The target was a bacterial protein annotated as acyl-coenzyme A thioesterase THEM4. The binding site comprised a helical face, an exposed strand edge beside it and nearby loops.

Target sequence: MAGPEDVLNGGIIATIIDCHSICTAIADAYRRENREINTKPFIWYVTASLKIDYLRPTPIAELVTLRSRIKEVKGKKTIVLCSLYSGDEERVKAEVVAVRVPVDMWYKG

Starting binder, a 65-residue minibinder: MFFYALKKKGKTLLIPEMEVEDEKILMAGKIIEDDDELHLTSIVSFNPDFDIDKLIELLLKEDDN

The binder's fourth strand paired with target V64 to S68, while side chains from its sheet covered the helical face from target I12 to R31. Each trial made replacements in the reference, the best binder up to that point. Nothing was measured: all structures and outcomes here were computed predictions.

## Trial 1

The variant with F2→I, T12→N, E33→D and E37→K was predicted to lose strength against the reference. Binder D33 formed a salt bridge with target R31, and K37 brought a positive charge near target R31 and K71, possibly an unfavorable one. Binder positions 2 and 12 lost only marginal contacts. No single cause stood out.

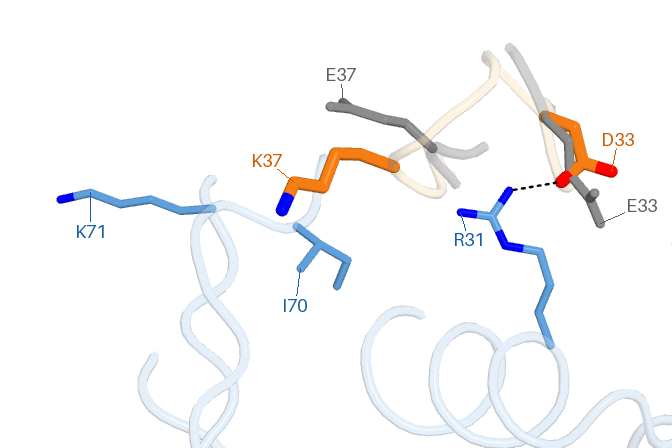
E37→K and E33→D near target R31, I70 and K71, with old side chains gray, new ones orange and target residues blue. Here and below, any dashes link polar atoms that lie close in one sampled model; a bond that most other predictions lack is treated as absent in the text.

## Trial 2

Swapping in K24→P, D36→G, E37→T and L58→E left predicted binding about equal, and the reference stayed. Binder position 36 lost its backbone hydrogen bond to target R31, but binder L38 gained one with target I70, perhaps in compensation. Binder E58 lay against target L63 as the leucine had, and positions 24 and 37 remained peripheral.

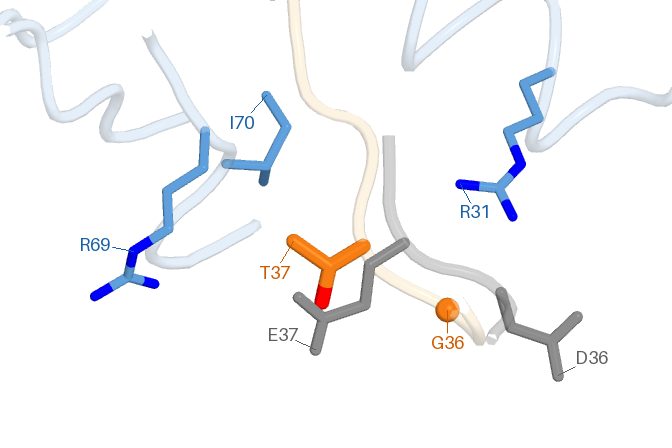
E37→T and D36→G near target R31, R69 and I70.

## Trial 3

With L58→E and D63→P, predicted binding moved upward, and this variant became the reference. In the binder's tail, D63 had made no lasting contact, whereas P63 formed a backbone hydrogen bond to target R67 and neighboring E62 gained a salt bridge to it. Proline restricts the backbone and may have positioned the tail. Binder E58 still touched target L63. Neither replacement was tested alone.

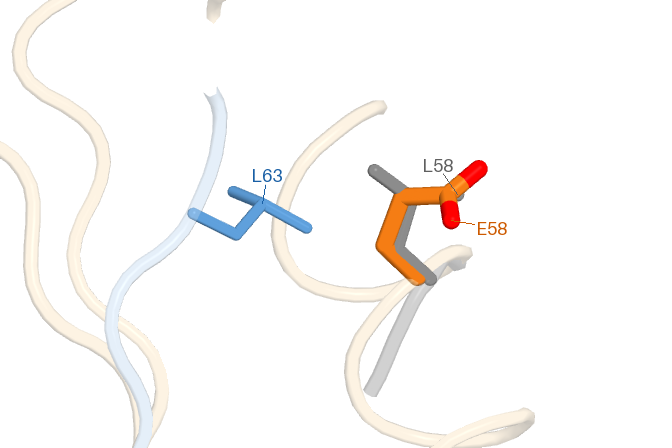
L58→E beside target L63.

## Trial 4

The interaction made by the F2→G, A5→G, P16→V and E33→G variant was modelled as weaker. The glycines gave up packing against target W106, I37 and R31, respectively, and binder V16 touched target C19 but no longer C23. Glycine offers no side chain and tends to destabilize strands, so both coverage and sheet stability may have suffered.

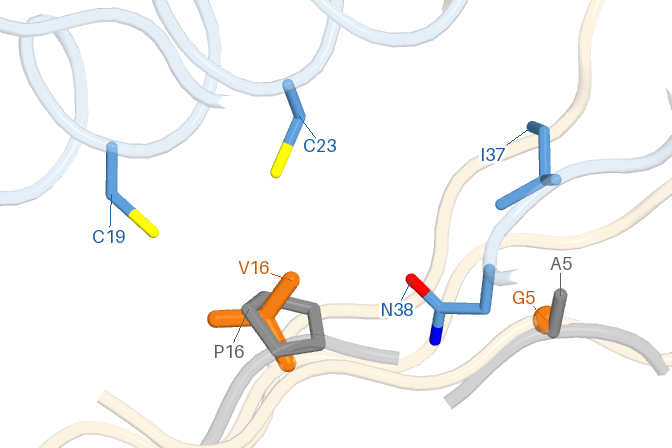
P16→V and A5→G near target C19, C23, I37 and N38.

## Trial 5

Introducing F50→D and K54→F gave an equally good predicted binder, which was not kept. The ring of binder F50 had rested on target E62 and L63, while aspartate only grazed L63, suggesting that this packing was dispensable. Binder position 54 had no lasting target contact with either side chain.

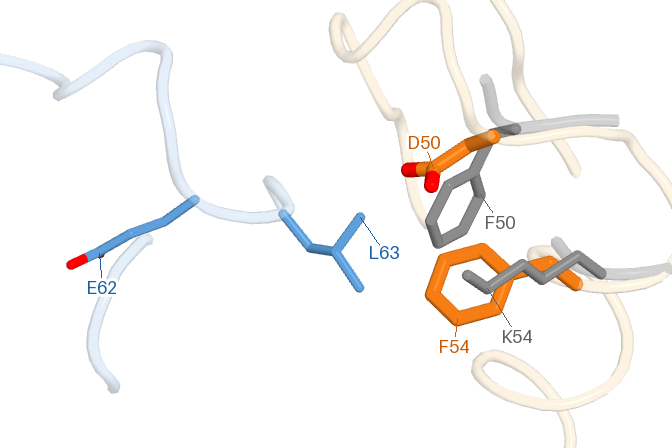
F50→D and K54→F with target E62 and L63.

## Trial 6

For E23→I and V44→M, the predicted direction was steeply downward. Binder M44 kept the backbone pairing with target V64 and added contact with target I16, while binder I23 only brushed the target. The contacts did not explain so large a drop, though methionine may have suited the paired strand less well than compact, β-branched valine.

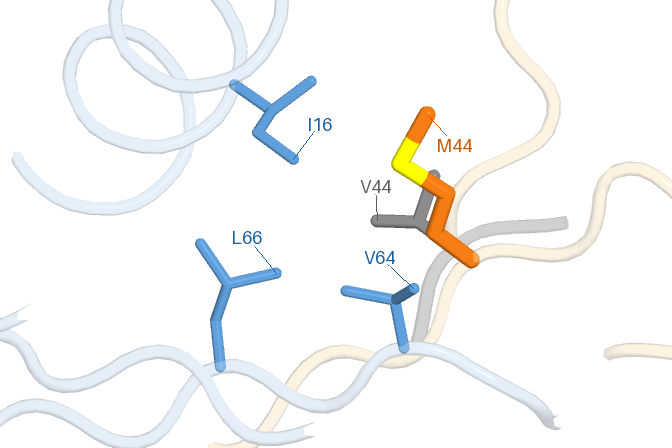
V44→M among target I16, V64 and L66.

## Trial 7

The T41→I and D51→S variant roughly kept the predicted strength of the reference, which remained in place. Binder T41 had both hydrogen-bonded to and leaned on target R67. Isoleucine retained only the packing, which apparently sufficed, as arginine has a long aliphatic stem. Binder position 51 stayed clear of the target.

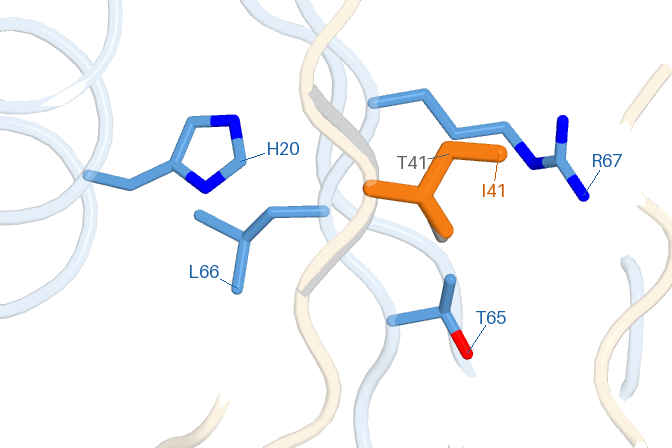
T41→I near target H20, T65, L66 and R67.

## Trial 8

Swapping in V20→R and S42→A produced a weaker predicted binder. Binder A42 still paired with the backbone of target L66 but lost serine's hydrogen bond and packing with target H20, a plausible cause. Binder R20, like the valine, only skimmed target I12 and T15, although a charge may have been unwelcome there.

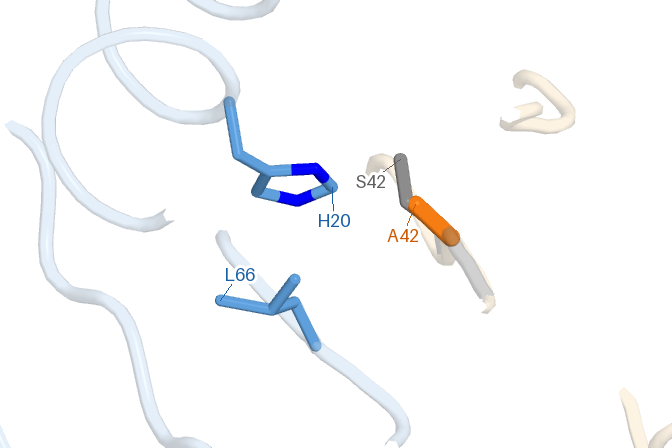
S42→A beside target H20 and L66.

## Trial 9

With A5→P and P63→D, computed binding went down. Binder P5 still touched target I37, but proline lacks the amide hydrogen used in strand pairing and may have disturbed the binder's sheet. Restoring D63 came with the loss of the tail's hydrogen bonds and salt bridge to target R67, consistent with the reading of trial 3.

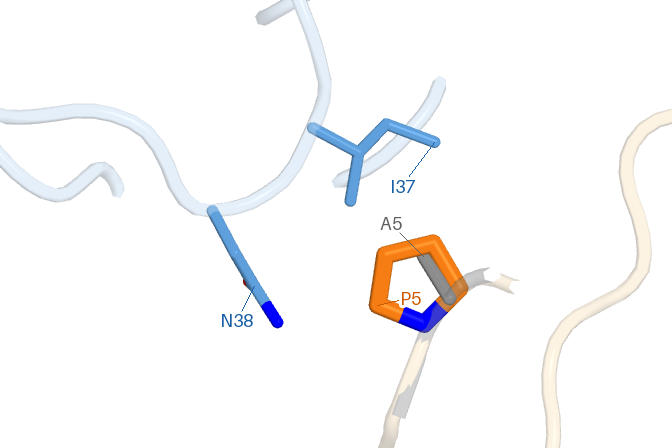
A5→P beside target I37 and N38.

## Trial 10

The M1→I, D36→W, L38→P and N65→F variant lost a great deal of predicted strength. Binder L38 had nestled against target A27, D28 and R31, and proline left that patch, probably distorting the pairing strand too. Binder W36 lost the hydrogen bond to target R31, and I1 reached only target C19, where methionine had also covered I22, C23 and W44. Binder position 65 stayed marginal.

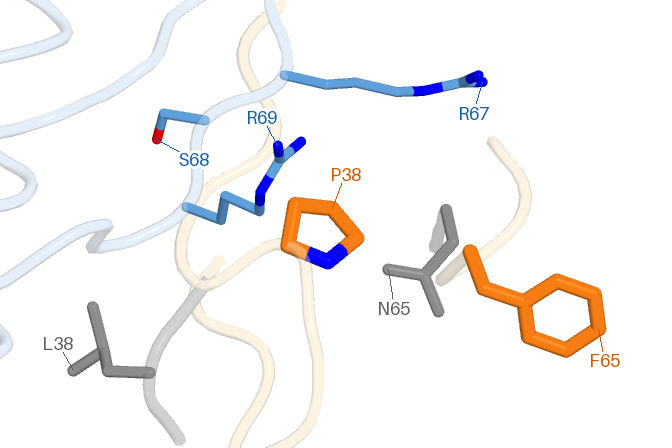
L38→P and N65→F near target R67, S68 and R69, with the old binder laid onto the new pose.

## Trial 11

Introducing F3→Q, V44→L, S45→A and D64→E left a far weaker predicted binder. Binder F3 had covered target C23, I26 and I37. Polar glutamine withdrew from this hydrophobic patch, and binder F2 moved onto it, suggesting a rearranged first strand. Binder L44 added packing on target I16, V64 and L66, A45 remained peripheral, and E64 lost a backbone hydrogen bond to target R67.

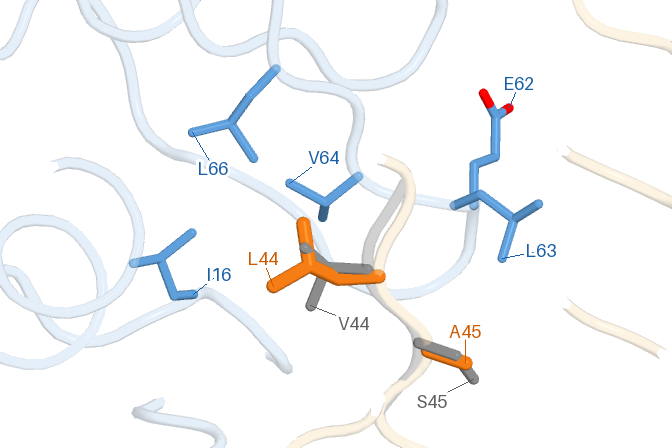
V44→L and S45→A near target I16, E62, L63, V64 and L66.

## Trial 12

For L14→D, M18→W, H39→Y and S42→V, predicted binding fell sharply. Binder D14 lost leucine's contact with target I37, and bulky W18 lost methionine's hold on target I16 and C19. Binder V42 touched target H20 but could not hydrogen-bond to its ring, while Y39 lay on target R69 as histidine had. Several losses probably added up.

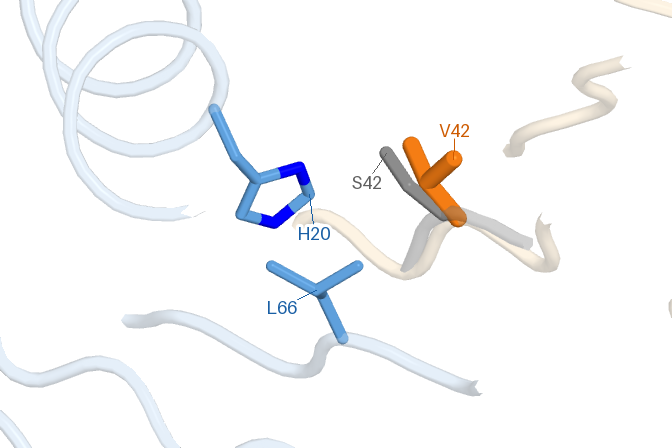
S42→V beside target H20 and L66.

## Trial 13

The F3→V, E23→D, P63→K and N65→Q variant held about the same modelled strength and was not adopted. Binder V3 gave up target I26 and I37 but kept C23 and reached W44, so a smaller hydrophobe seemed adequate. Binder K63 preserved the backbone hydrogen bond to target R67 despite their like charges, so that bond did not require proline. Binder positions 23 and 65 contributed little contact either way.

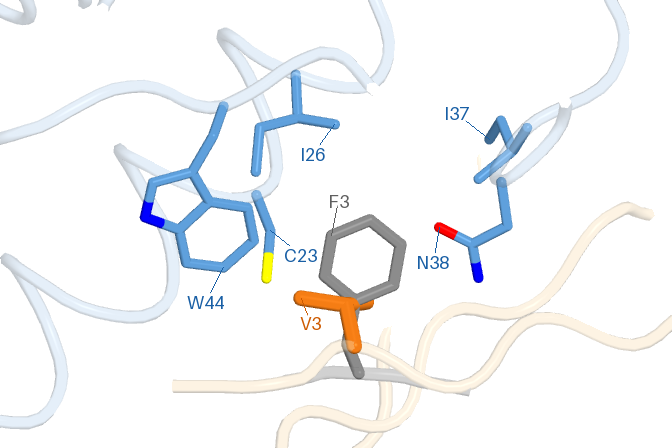
F3→V among target C23, I26, I37, N38 and W44.

## Trial 14

Swapping in F3→V and I43→Q again left an equally good predicted binder, and the reference stood. Binder V3 settled on target C23 and W44 as before and kept its backbone hydrogen bond to target N38. Binder Q43 loosened isoleucine's contact with target T65 at no evident cost.

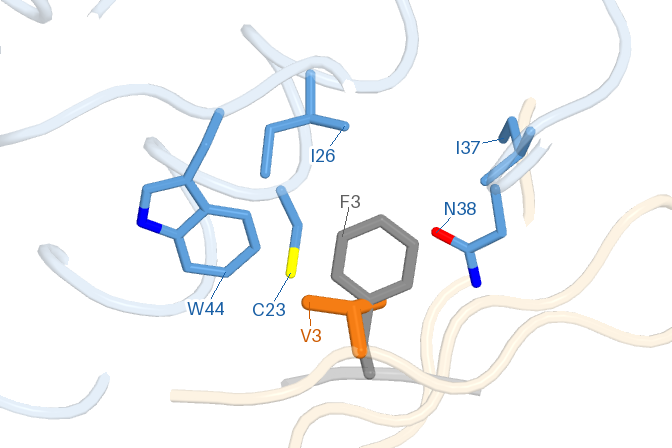
F3→V with target C23, I26, I37, N38 and W44.

## Trial 15

With F3→S and N47→Y, the computed direction was downward. Binder S3 retained the backbone hydrogen bond to target N38 but none of the hydrophobic packing. Binder Y47 gained contacts along target A61 to L63, including a hydrogen bond. Taken with the valine and glutamine variants, this suggested that binder position 3 needed a nonpolar side chain.

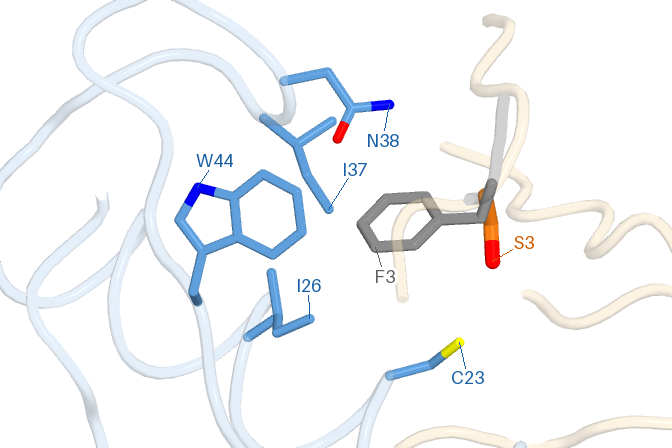
F3→S among target C23, I26, I37, N38 and W44.

## Trial 16

The interaction made by the L14→E and V44→A variant was predicted to be much weaker. Binder E14 left target I37, and binder M1 and F3 lost packing on the target helix, as they had in the variant with aspartate at 14. An acid there may have unsettled this hydrophobic cluster. Binder A44 kept its pairing with target V64, but alanine favors strands less than valine does.

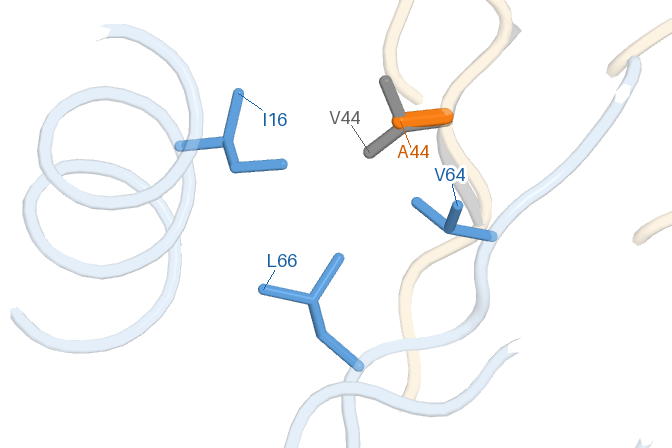
V44→A near target I16, V64 and L66.

## Trial 17

Combining T41→I and F50→D left predicted binding about level, so the reference was retained. Binder I41 again lay on target R67 without threonine's hydrogen bond, and D50 gave up the packing on target E62 and L63. Both results agreed with trials 5 and 7.

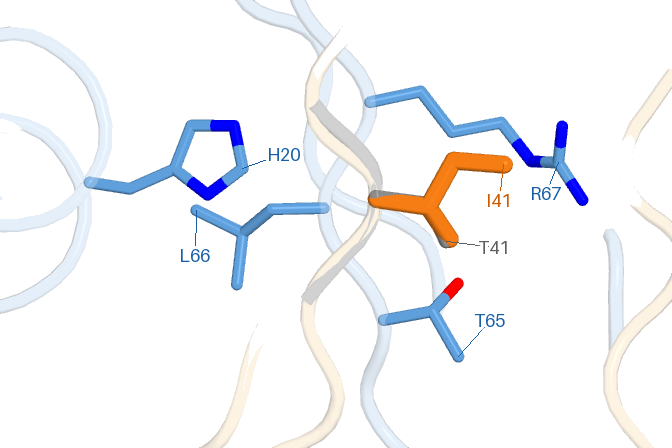
T41→I with target H20, T65, L66 and R67.

## Trial 18

For A5→V, P16→I, E37→I and T41→I, predicted binding moved upward, and the variant became the reference. Binder V5 kept contact with target I37, I16 kept target C23 but not C19, I37 grazed target R69 and I70, and I41 rested on target R67. Binder E33 gained a salt bridge to target R31.

All the new residues were β-branched and sat in strands, so a firmer sheet was a plausible explanation. The credit could not be assigned to one: T41→I had appeared in neutral variants, and valine at 16 in a weaker one.

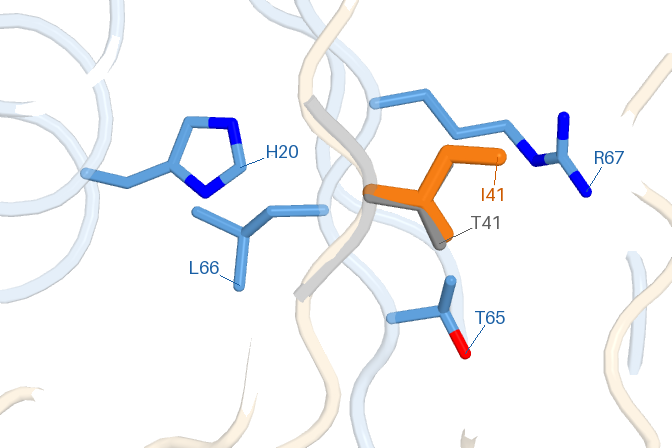
T41→I beside target H20, T65, L66 and R67.

## Trial 19

The E33→Q and L38→Y variant lost predicted strength against the reference. Binder Q33 still touched target R31 but lacked the charge for a salt bridge, and binder D36 lost its own bridge to that arginine. Binder Y38 kept leucine's contacts with target A27, D28, R31 and I70. Lost charge pairing was the more visible explanation, though the larger ring may also have mattered.

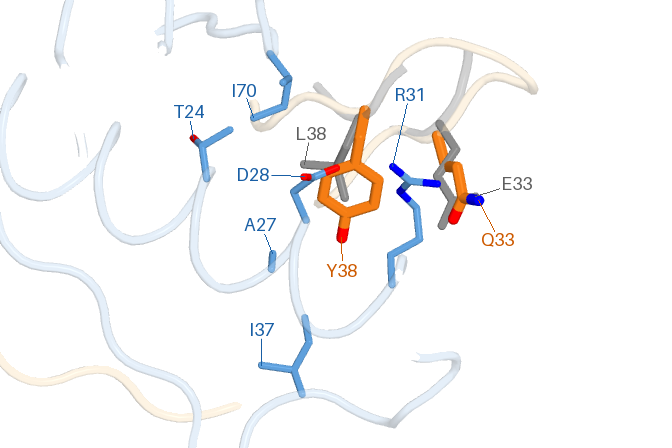
L38→Y and E33→Q near target T24, A27, D28, R31, I37 and I70.

## The final design and what the target favored

The best design came from trial 18 and carried A5→V, P16→I, E37→I, T41→I, L58→E and D63→P. It was predicted to bind far better than the start, with a confidently modelled interface.

Final binder: MFFYVLKKKGKTLLIIEMEVEDEKILMAGKIIEDDDILHLISIVSFNPDFDIDKLIEELLKEPDN

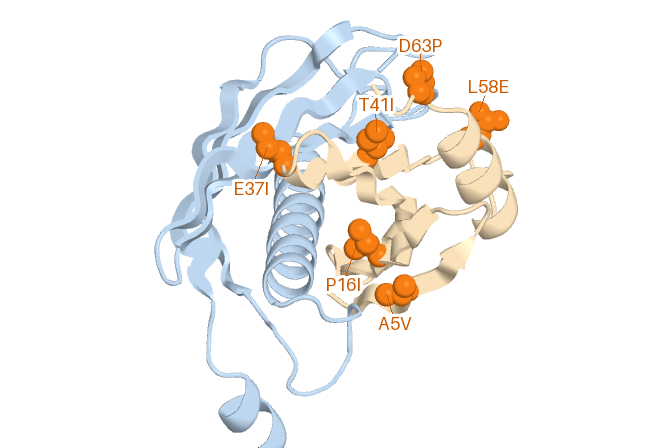
The final complex, with the target pale blue, the binder pale orange and side chains differing from the start as orange spheres.

The predictions favored a regular edge strand, with binder L38, L40, S42 and V44 pairing along target I70, S68, L66 and V64. The preferred side chains were leucine at 38 against target A27, serine at 42 to hydrogen-bond with target H20, and valine at 44. Every variant with a larger or smaller residue at 44 fared far worse, although each carried other replacements. Binder L40, on target H20, C23 and T24, was never varied.

Over the target's helical face and adjoining loop, the predictions favored nonpolar cover: methionine at binder positions 1 and 18, phenylalanine or valine at 3, and β-branched residues at 5 and 16. Leucine at 14 appeared preferable to an acid, despite making no firm target contact in the final model. At the rim, binder E33 and D36 paired with target R31, while E62 and the tail backbone engaged target R67. Binder positions 41, 43 and 50 tolerated changes in polarity.

The features to avoid, judging from these combined replacements, were glycine or proline introduced into strands, polar residues at binder positions 3 and 14, tryptophan at 18, and loss of the hydroxyl at 42 or the glutamate at 33.